Q: What is the target?

A: A SpoIIAA-like protein from Dokdonia, possibly a single domain of it. The binder is a nanobody, numbered sequentially along its chain.

Q: Here is the target sequence: MVLDYDLADNTIAYVFDGPMDATTIEALRHQIERKLEIHNRINVYLEDRGVEYFTLYSVIVGIIFPLQHHKRFNRVAMVTDRSWIHLLSAINNQFISGEIRNYTSEKRVEAMQWVSKS

And the starting nanobody: QVQLQESGGGLVQAGGSLRLSCAASGSTFSPVLMGWYRQAPGKEREFVAGILFVGDTDYADSVKGRFTISRDNAKNTVYLQMNSLKPEDTAVYYCAVAQYPKSDNIRADPKDYAYWGQGTQVTVSS

This is the structural model for those sequences.
């Protein structure tokens, strides 16, 4: 299930539980692309709040999509307790012009503060 | 700096409804925590409801089930829908925002809020 929250101007938040499957990741991709129609660069907050499972398709899209838009992200906060996601996001961070920061669930308020900075 | 402007208060009969709004201006970022507090004459300011920018909410036990907090982050506005109002809900209602709450504890101490509105009077008559 995808919950989205519009933040000030170019900052958006998504909170996930349930399956991370093709339907979920495609909904996220489309919502981000709609924001990019309005804004050149965006800030994104992503929170894994107990995702049940990840399909192979969703993982591949999660890697490829940020790279396809590597100049379109400013601050991306990834909030999860899954170390394999932290590793993948750290690798992606080297190839985008903005910054991806990893946070554990205990640090989600710090993630909110950082991504919402002006 | 952030300025807060409340609206929507007034006089209503018991059992009625009001919707309060609080618009934040003067900032380009969304506050991490927005909340509503109230203060009746002769009493301390008390927590009513709070909401994180990711949508998590909490309510005082006295209003749970009757009041609903929501936020429109694109407009930096927080709302309080107050249903089934009682005379004991009579108070000045204040909105408040915090950028640096100490935790994800939505019932943050009033001193941890950086900005407060001037308040709007809600009066519930019998």
């Amino acid at each position: 299930m995808v919950l989205d929250y519009d933040l000030a101007d170019n900052t958006i938040a998504y909170v996930f539980d349930g399956p991370m499957d093709a339907t979920t990741i495609e909904a996220l991709r489309h919502q981000i692309e709609r924001k990019l129609e309005i804004h050149n660069r965006i800030n994104v907050y992503l929170e894994d709040r107990g995702v049940e499972y990840f399909t192979l398709y969703s993982v591949i899209v999660g890697i490829i999509f940020p790279l396809q838009h590597h100049k379109r992200f400013n601050r991306v906060a990834m909030v999860t307790d899954r170390s394999w996601i932290h590793l993948l996001s750290a690798i992606n961070n080297q190839f985008i012009s903005g910054e991806i920061r990893n946070y554990t669930s205990e640090k989600r308020v710090e993630a909110m503060q950082w991504v919402s900075k002006s | 700096q952030v300025q807060l402007q409340e609206s929507g208060g007034g006089l209503v009969q018991a059992g009625g409804s009001l919707r309060l709004s609080c618009a934040a201006s003067g900032s380009t970022f969304s506050p991490v925590l927005m909340g509503w507090y109230r203060q009746a004459p002769g009493k301390e300011r008390e927590f009513v409801a709070g909401i994180l920018f990711v949508g998590d909410t909490d309510y005082a036990d006295s209003v749970k089930g009757r009041f609903t907090i929501s936020r429109d982050n694109a407009k930096n506005t927080v709302y309080l829908q107050m249903n089934s109002l009682k005379p004991e809900d009579t108070a000045v209602y204040y909105c408040a925002v915090a950028q640096y709450p100490k935790s994800d504890n939505i019932r943050a101490d009033p001193k941890d809020y950086a900005y407060w509105g001037q308040g709007t009077q809600v009066t519930v008559s019998s």

Where do they meet?

A: At the target's helical stretch from Arg108 to Ser116, with neighbouring strand and loop residues such as Tyr45 and Arg49. The structures and binding effects here, however plausible, are computed rather than measured.

Q: The first trial swaps the binder's Phe53 to Met, in CDR2. A colleague expects poorer binding. Do you agree?

A: No, it is predicted to bind more strongly. Phe53 lies against the target's Tyr45, Met112 and Val115, whereas Met meets Leu7 and Met112. The binder shifts, bringing its Pro101 onto the target's Val109. A slimmer hydrophobic side chain may let it settle better. Met53 is carried forward.

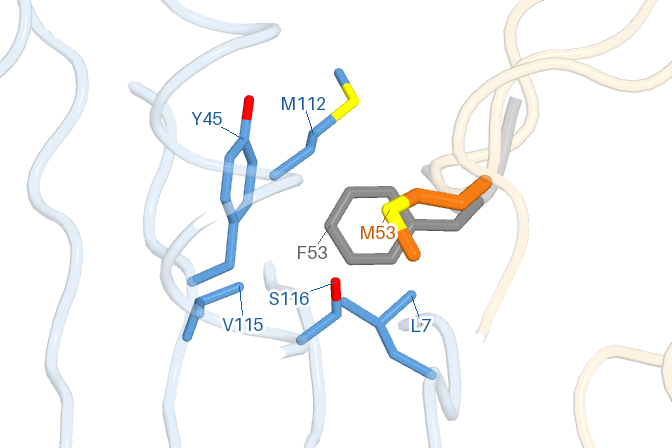
Phe53 to Met near the target's Leu7, Tyr45 and Met112, with the old side chain gray, the new one orange and target residues blue. Each close-up shows one of several predicted models, with close polar atoms joined by dashes; only those that persist from model to model count as bonds in the text.

Q: What do you predict for Ser30 to Tyr in CDR1 with Asp104 to Met in CDR3?

A: Probably much weaker engagement, with no reliable binding arrangement. Ser30 now hydrogen-bonds to the backbone of the target's Leu7, and Asp104 forms a salt bridge with its Arg108. Added bulk at 30 or lost charge at 104 could be responsible.

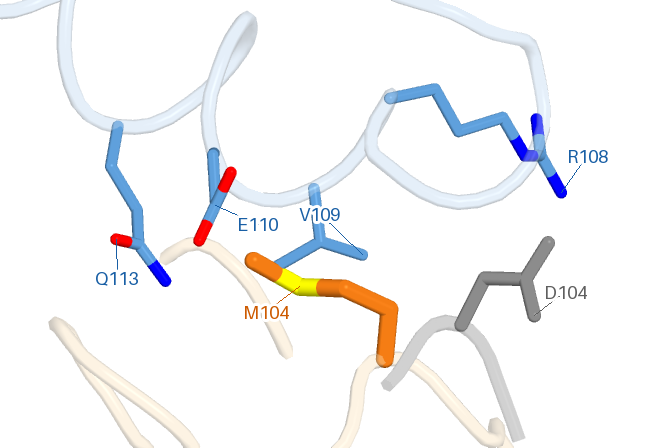
Asp104 to Met, laid onto the earlier pose, near the target's Arg108 and Val109.

Q: How would you describe the impact of Leu52 to Val with Val54 to Ile, both in CDR2?

A: Strongly negative, most likely, and the placement becomes uncertain. Leu52 only grazes the target, but Val54 nestles against its Tyr45 and Met112 and makes a backbone hydrogen bond to Tyr5. Both swaps stay hydrophobic, so shape may be the problem.

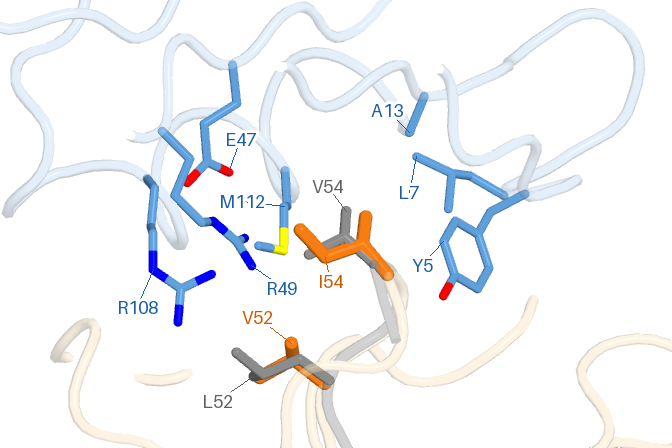
Leu52 to Val and Val54 to Ile near the target's Tyr5, Leu7 and Met112.

Q: Does Ser30 to Tyr with Met53 to Leu bind more poorly than the best design so far?

A: Yes, far more poorly in the prediction, with no convincing fit. Both binder positions ordinarily touch the target's Leu7. Tyr30 appears in both variants that fare badly with a swap at 30, which suggests crowding, but it is never tried alone.

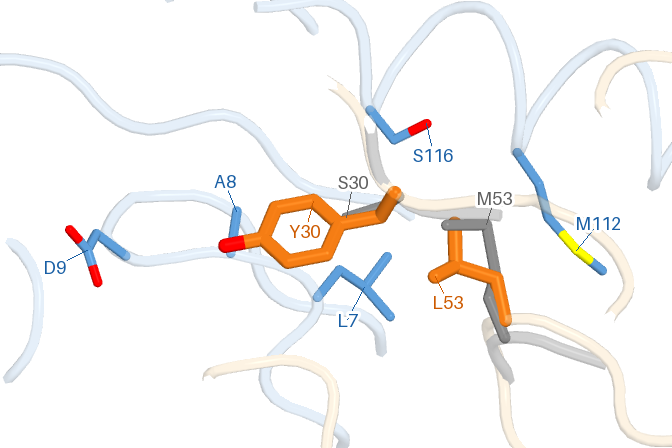
Ser30 to Tyr and Met53 to Leu near the target's Leu7 and Met112.

Q: What should Gln99 to Arg with Asp104 to Lys, in CDR3, do to engagement?

A: Probably weaken it greatly; no dependable complex emerges. Gln99 only brushes the target's Gln113 and Ser116. Lys104 replaces the acid paired with the target's Arg108, so repulsion is plausible, though Arg99 may contribute.

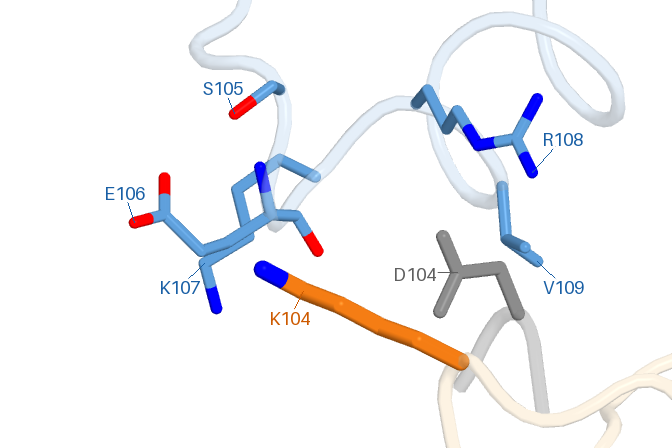
Asp104 to Lys, laid onto the earlier pose, near the target's Lys107 and Arg108.

Q: And the impact of Pro101 to Leu with Ser103 to Leu, in the same loop?

A: Very negative, most likely, leaving the binder's position unresolved. Pro101 rests on the target's Val109, which Ser103 just reaches. Leucines could suit valine chemically, but they add bulk and remove a proline that may shape the loop.

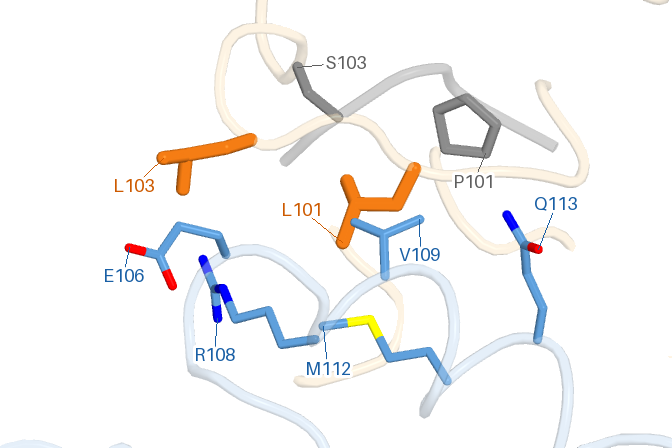
Pro101 to Leu and Ser103 to Leu, laid onto the earlier pose, near the target's Val109 and Gln113.

Q: Is it true that Asp56 to Phe, in CDR2, weakens binding?

A: Yes, the predicted loss is large, and no trustworthy arrangement remains. Asp56 forms salt bridges with the target's Arg49 and Arg108. An uncharged ring cannot replace them, which probably explains the loss.

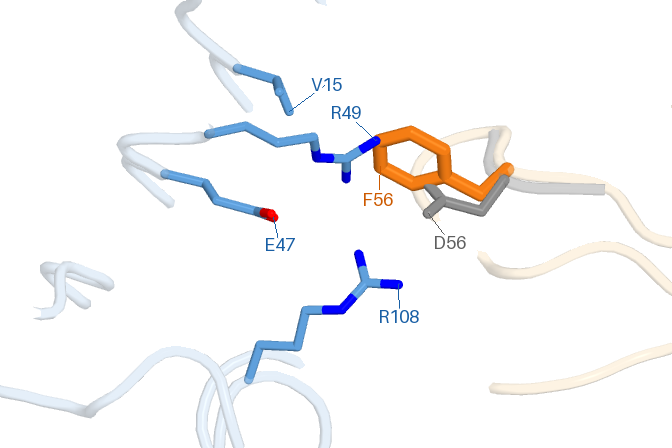
Asp56 to Phe, laid onto the earlier pose, near the target's Arg49 and Arg108.

Q: What do you predict for Gly55 to Pro in CDR2 with Asp104 to Glu?

A: Probably much stronger engagement. Where Gly55 skims the target's Tyr5, Pro sits against it and makes a backbone hydrogen bond to Arg49. Glu104 gives up the Arg108 salt bridge, lies along Glu106, Lys107 and Val109, and hydrogen-bonds to the backbone of Arg108, Val109 and Glu110. The longer acid seems to cap the start of the helix, where backbone NH groups lack partners.

Q: Does anything else move?

A: The binder's Leu52 gains contact with the target's Val109 and Met112, and its Val54 with Leu7. Val54 loses its hydrogen bond to Tyr5, and Asp56 its bridge to Arg49. Both swaps are kept, and neither can take sole credit.

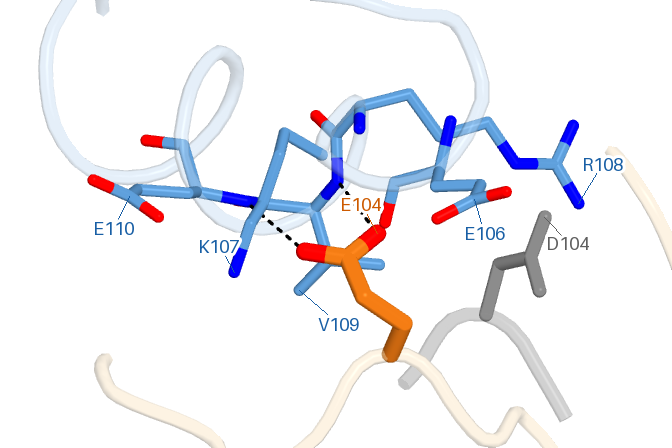
Asp104 to Glu beside the target's Glu106 through Glu110.

Q: How would you rate Pro101 to Phe?

A: Strongly negative, most likely, with no settled placement. Pro101 now fits against the target's Val109 and Gln113 and makes a backbone hydrogen bond to the latter. As with Leu, a larger residue may crowd the helix or alter the loop's shape.

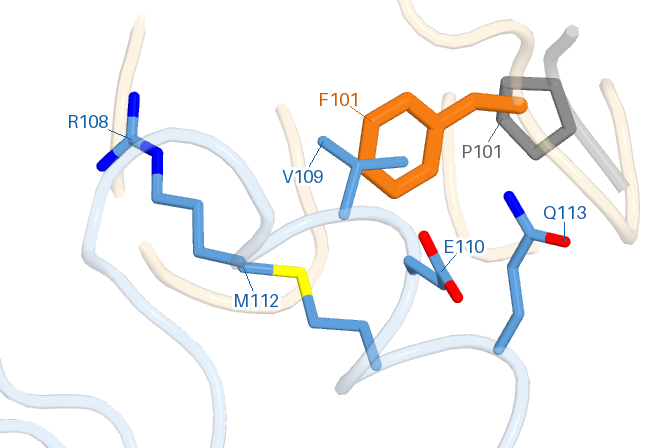
Pro101 to Phe, laid onto the earlier pose, near the target's Val109 and Gln113.

Q: My colleague expects poorer binding from Val54 to Met with Glu104 to Trp. Do you?

A: Yes, far poorer, and the modelled arrangement is unreliable. Val54 sits among the target's Leu7, Ala13, Tyr45 and Met112, where Met may be too long. Trp cannot accept the helix's hydrogen bonds as Glu does. Either could be enough.

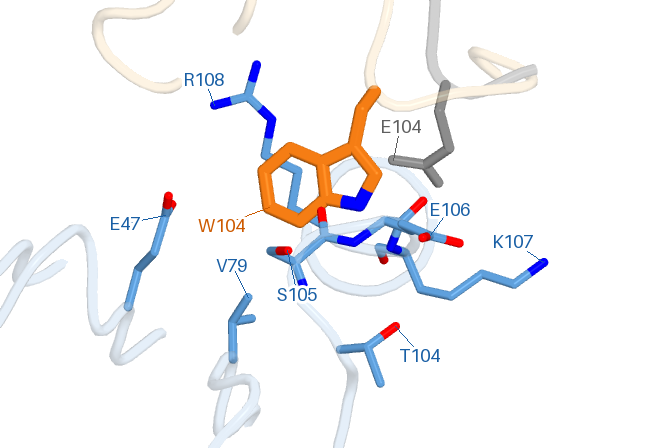
Glu104 to Trp, laid onto the earlier pose, near the target's Glu106, Lys107 and Arg108.

Q: What follows from Asp56 to Gly?

A: Probably much weaker engagement, without a credible fit. The salt bridge to the target's Arg108 is no longer possible. Since tiny Gly and bulky Phe both fare badly, the missing acid is the likeliest cause.

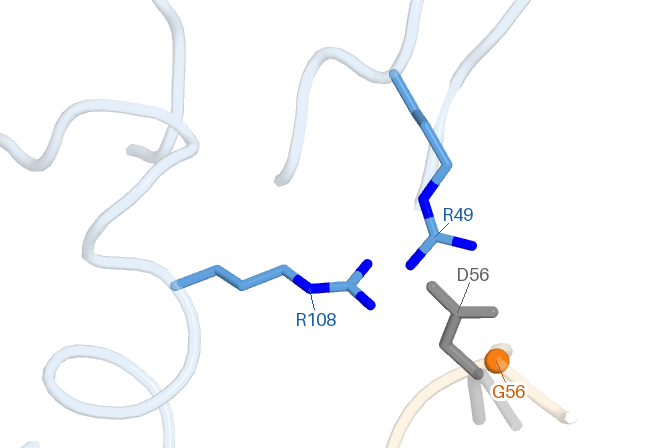
Asp56 to Gly near the target's Arg49 and Arg108.

Q: What is the impact of Phe29 to Thr with Pro31 to Phe, in CDR1?

A: Positive, most likely, and both are kept. Neither original residue touches the target consistently, nor does Phe31, while Thr29 lightly meets its Ser116 and Ser118. These contacts do not really explain the gain.

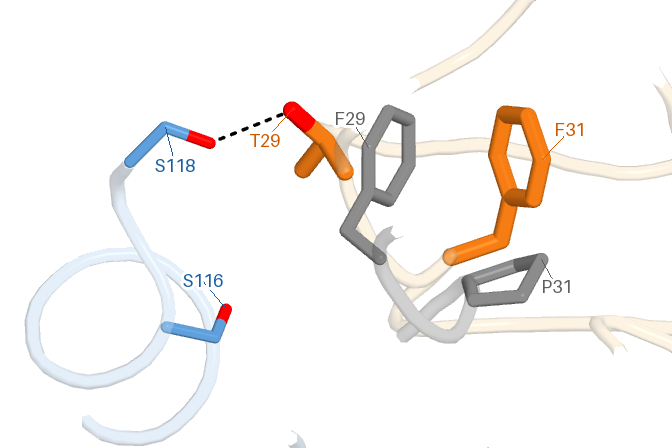
Phe29 to Thr and Pro31 to Phe near the target's Ser116 and Ser118.

Q: Does Leu52 to Val, on its own, bind more poorly than the best design so far?

A: Yes, it is predicted to be weaker. Leu52 spans the target's Val109 and Met112, but Val reaches only Met112. Leucine's extra length appears useful for covering this hydrophobic face of the helix.

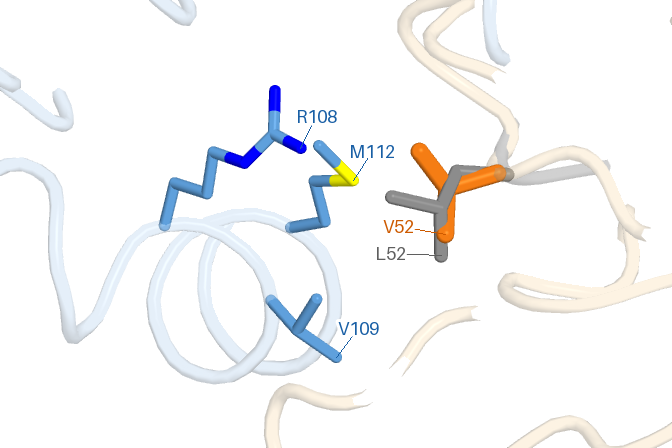
Leu52 to Val near the target's Val109 and Met112.

Q: What do you expect from Tyr100 to His with Ser103 to Met, in CDR3?

A: Probably much weaker engagement. Tyr100 leans on the target's Gln113, which His hardly reaches. Met103 adds contact with Val109 and Glu110, but the binder's Glu104 loses its hydrogen bonds to the backbone of Arg108 and Glu110. The new contact may come at the cap's expense, though the swaps are not separated.

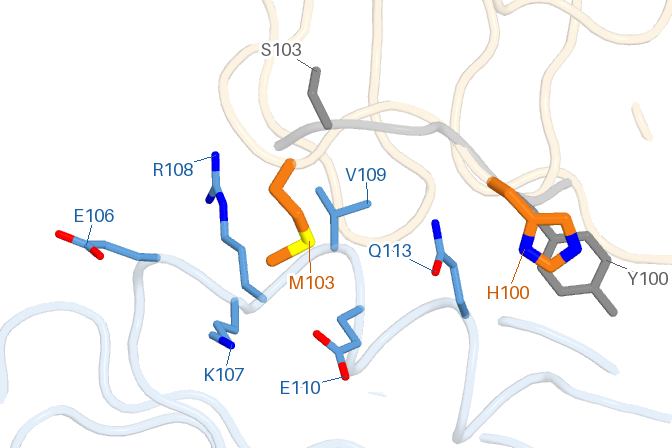
Tyr100 to His and Ser103 to Met near the target's Val109, Glu110 and Gln113.

Q: How would you describe the effect of Val54 to Ser with Ser103 to Pro?

A: Very negative, most likely, with the docking left in doubt. Ser would put a small polar group in Val54's hydrophobic niche by the target's Leu7 and Tyr45. Pro103 could also distort the loop just before Glu104.

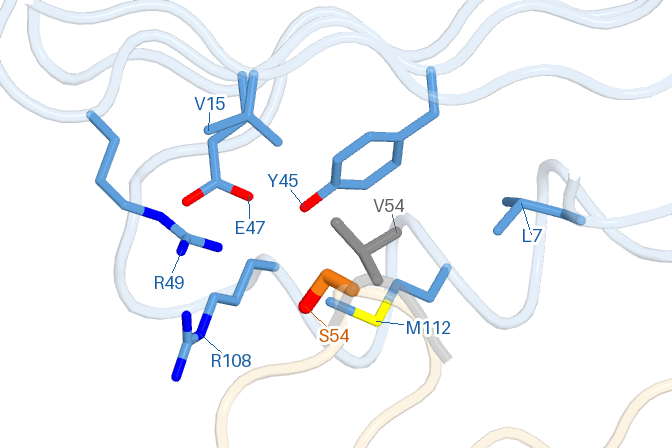
Val54 to Ser, laid onto the earlier pose, near the target's Leu7, Tyr45 and Met112.

Q: Would Ser30 to Ala with Met53 to Ile bind more poorly, as my colleague thinks?

A: No, stronger binding is predicted, and both are kept. Ala30 gives up the hydrogen bond to the target's Leu7 and grazes Ser116, so that bond seems dispensable. Ile53 retains Leu7 and Met112 but leaves Ser116. The binder's Val54 gains contact with Tyr5, while Asp56 regains its Arg49 bridge and lies less closely against Arg108. The pair may seat CDR2 better.

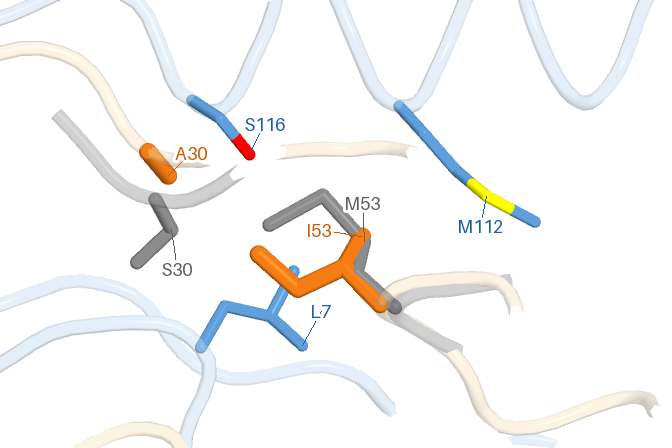
Ser30 to Ala and Met53 to Ile near the target's Leu7, Met112 and Ser116.

Q: Which design is best overall?

A: That one, carrying Thr29, Ala30, Phe31, Ile53, Pro55 and Glu104. It is predicted to bind far better than the start, with a confidently modelled interface.

Its sequence is: QVQLQESGGGLVQAGGSLRLSCAASGSTTAFVLMGWYRQAPGKEREFVAGILIVPDTDYADSVKGRFTISRDNAKNTVYLQMNSLKPEDTAVYYCAVAQYPKSENIRADPKDYAYWGQGTQVTVSS

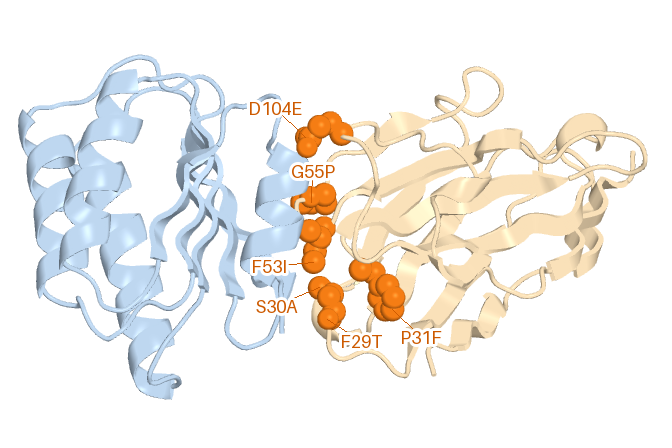
The final complex, with the target pale blue, the binder pale orange and side chains that differ from the start as orange spheres.

Q: What does this target want from a binder?

A: The predictions favor a hydrophobic CDR2, with Leu52, Ile53, Val54 and Pro55 covering the target's Tyr5, Leu7, Tyr45, Val109 and Met112. They favor an acid at binder position 56 for Arg49 and Arg108, and Glu at 104 for the helix backbone, despite the nearby like charge of Glu110. The binder's Val32, Tyr100 and Pro101 lie along that helix. At the edges, its Thr28 and Thr29 hydrogen-bond to the target's Ser118, and its framework Asn73 to the backbone of Asp6.

The clearest things to avoid are removing the acid at 56, replacing Pro101 with a bulky residue and shortening Leu52. On the weaker evidence of paired swaps, the predictions also favor keeping 30 and 103 small, leaving Val54 and Tyr100 alone, and avoiding neutral or positive residues at 104.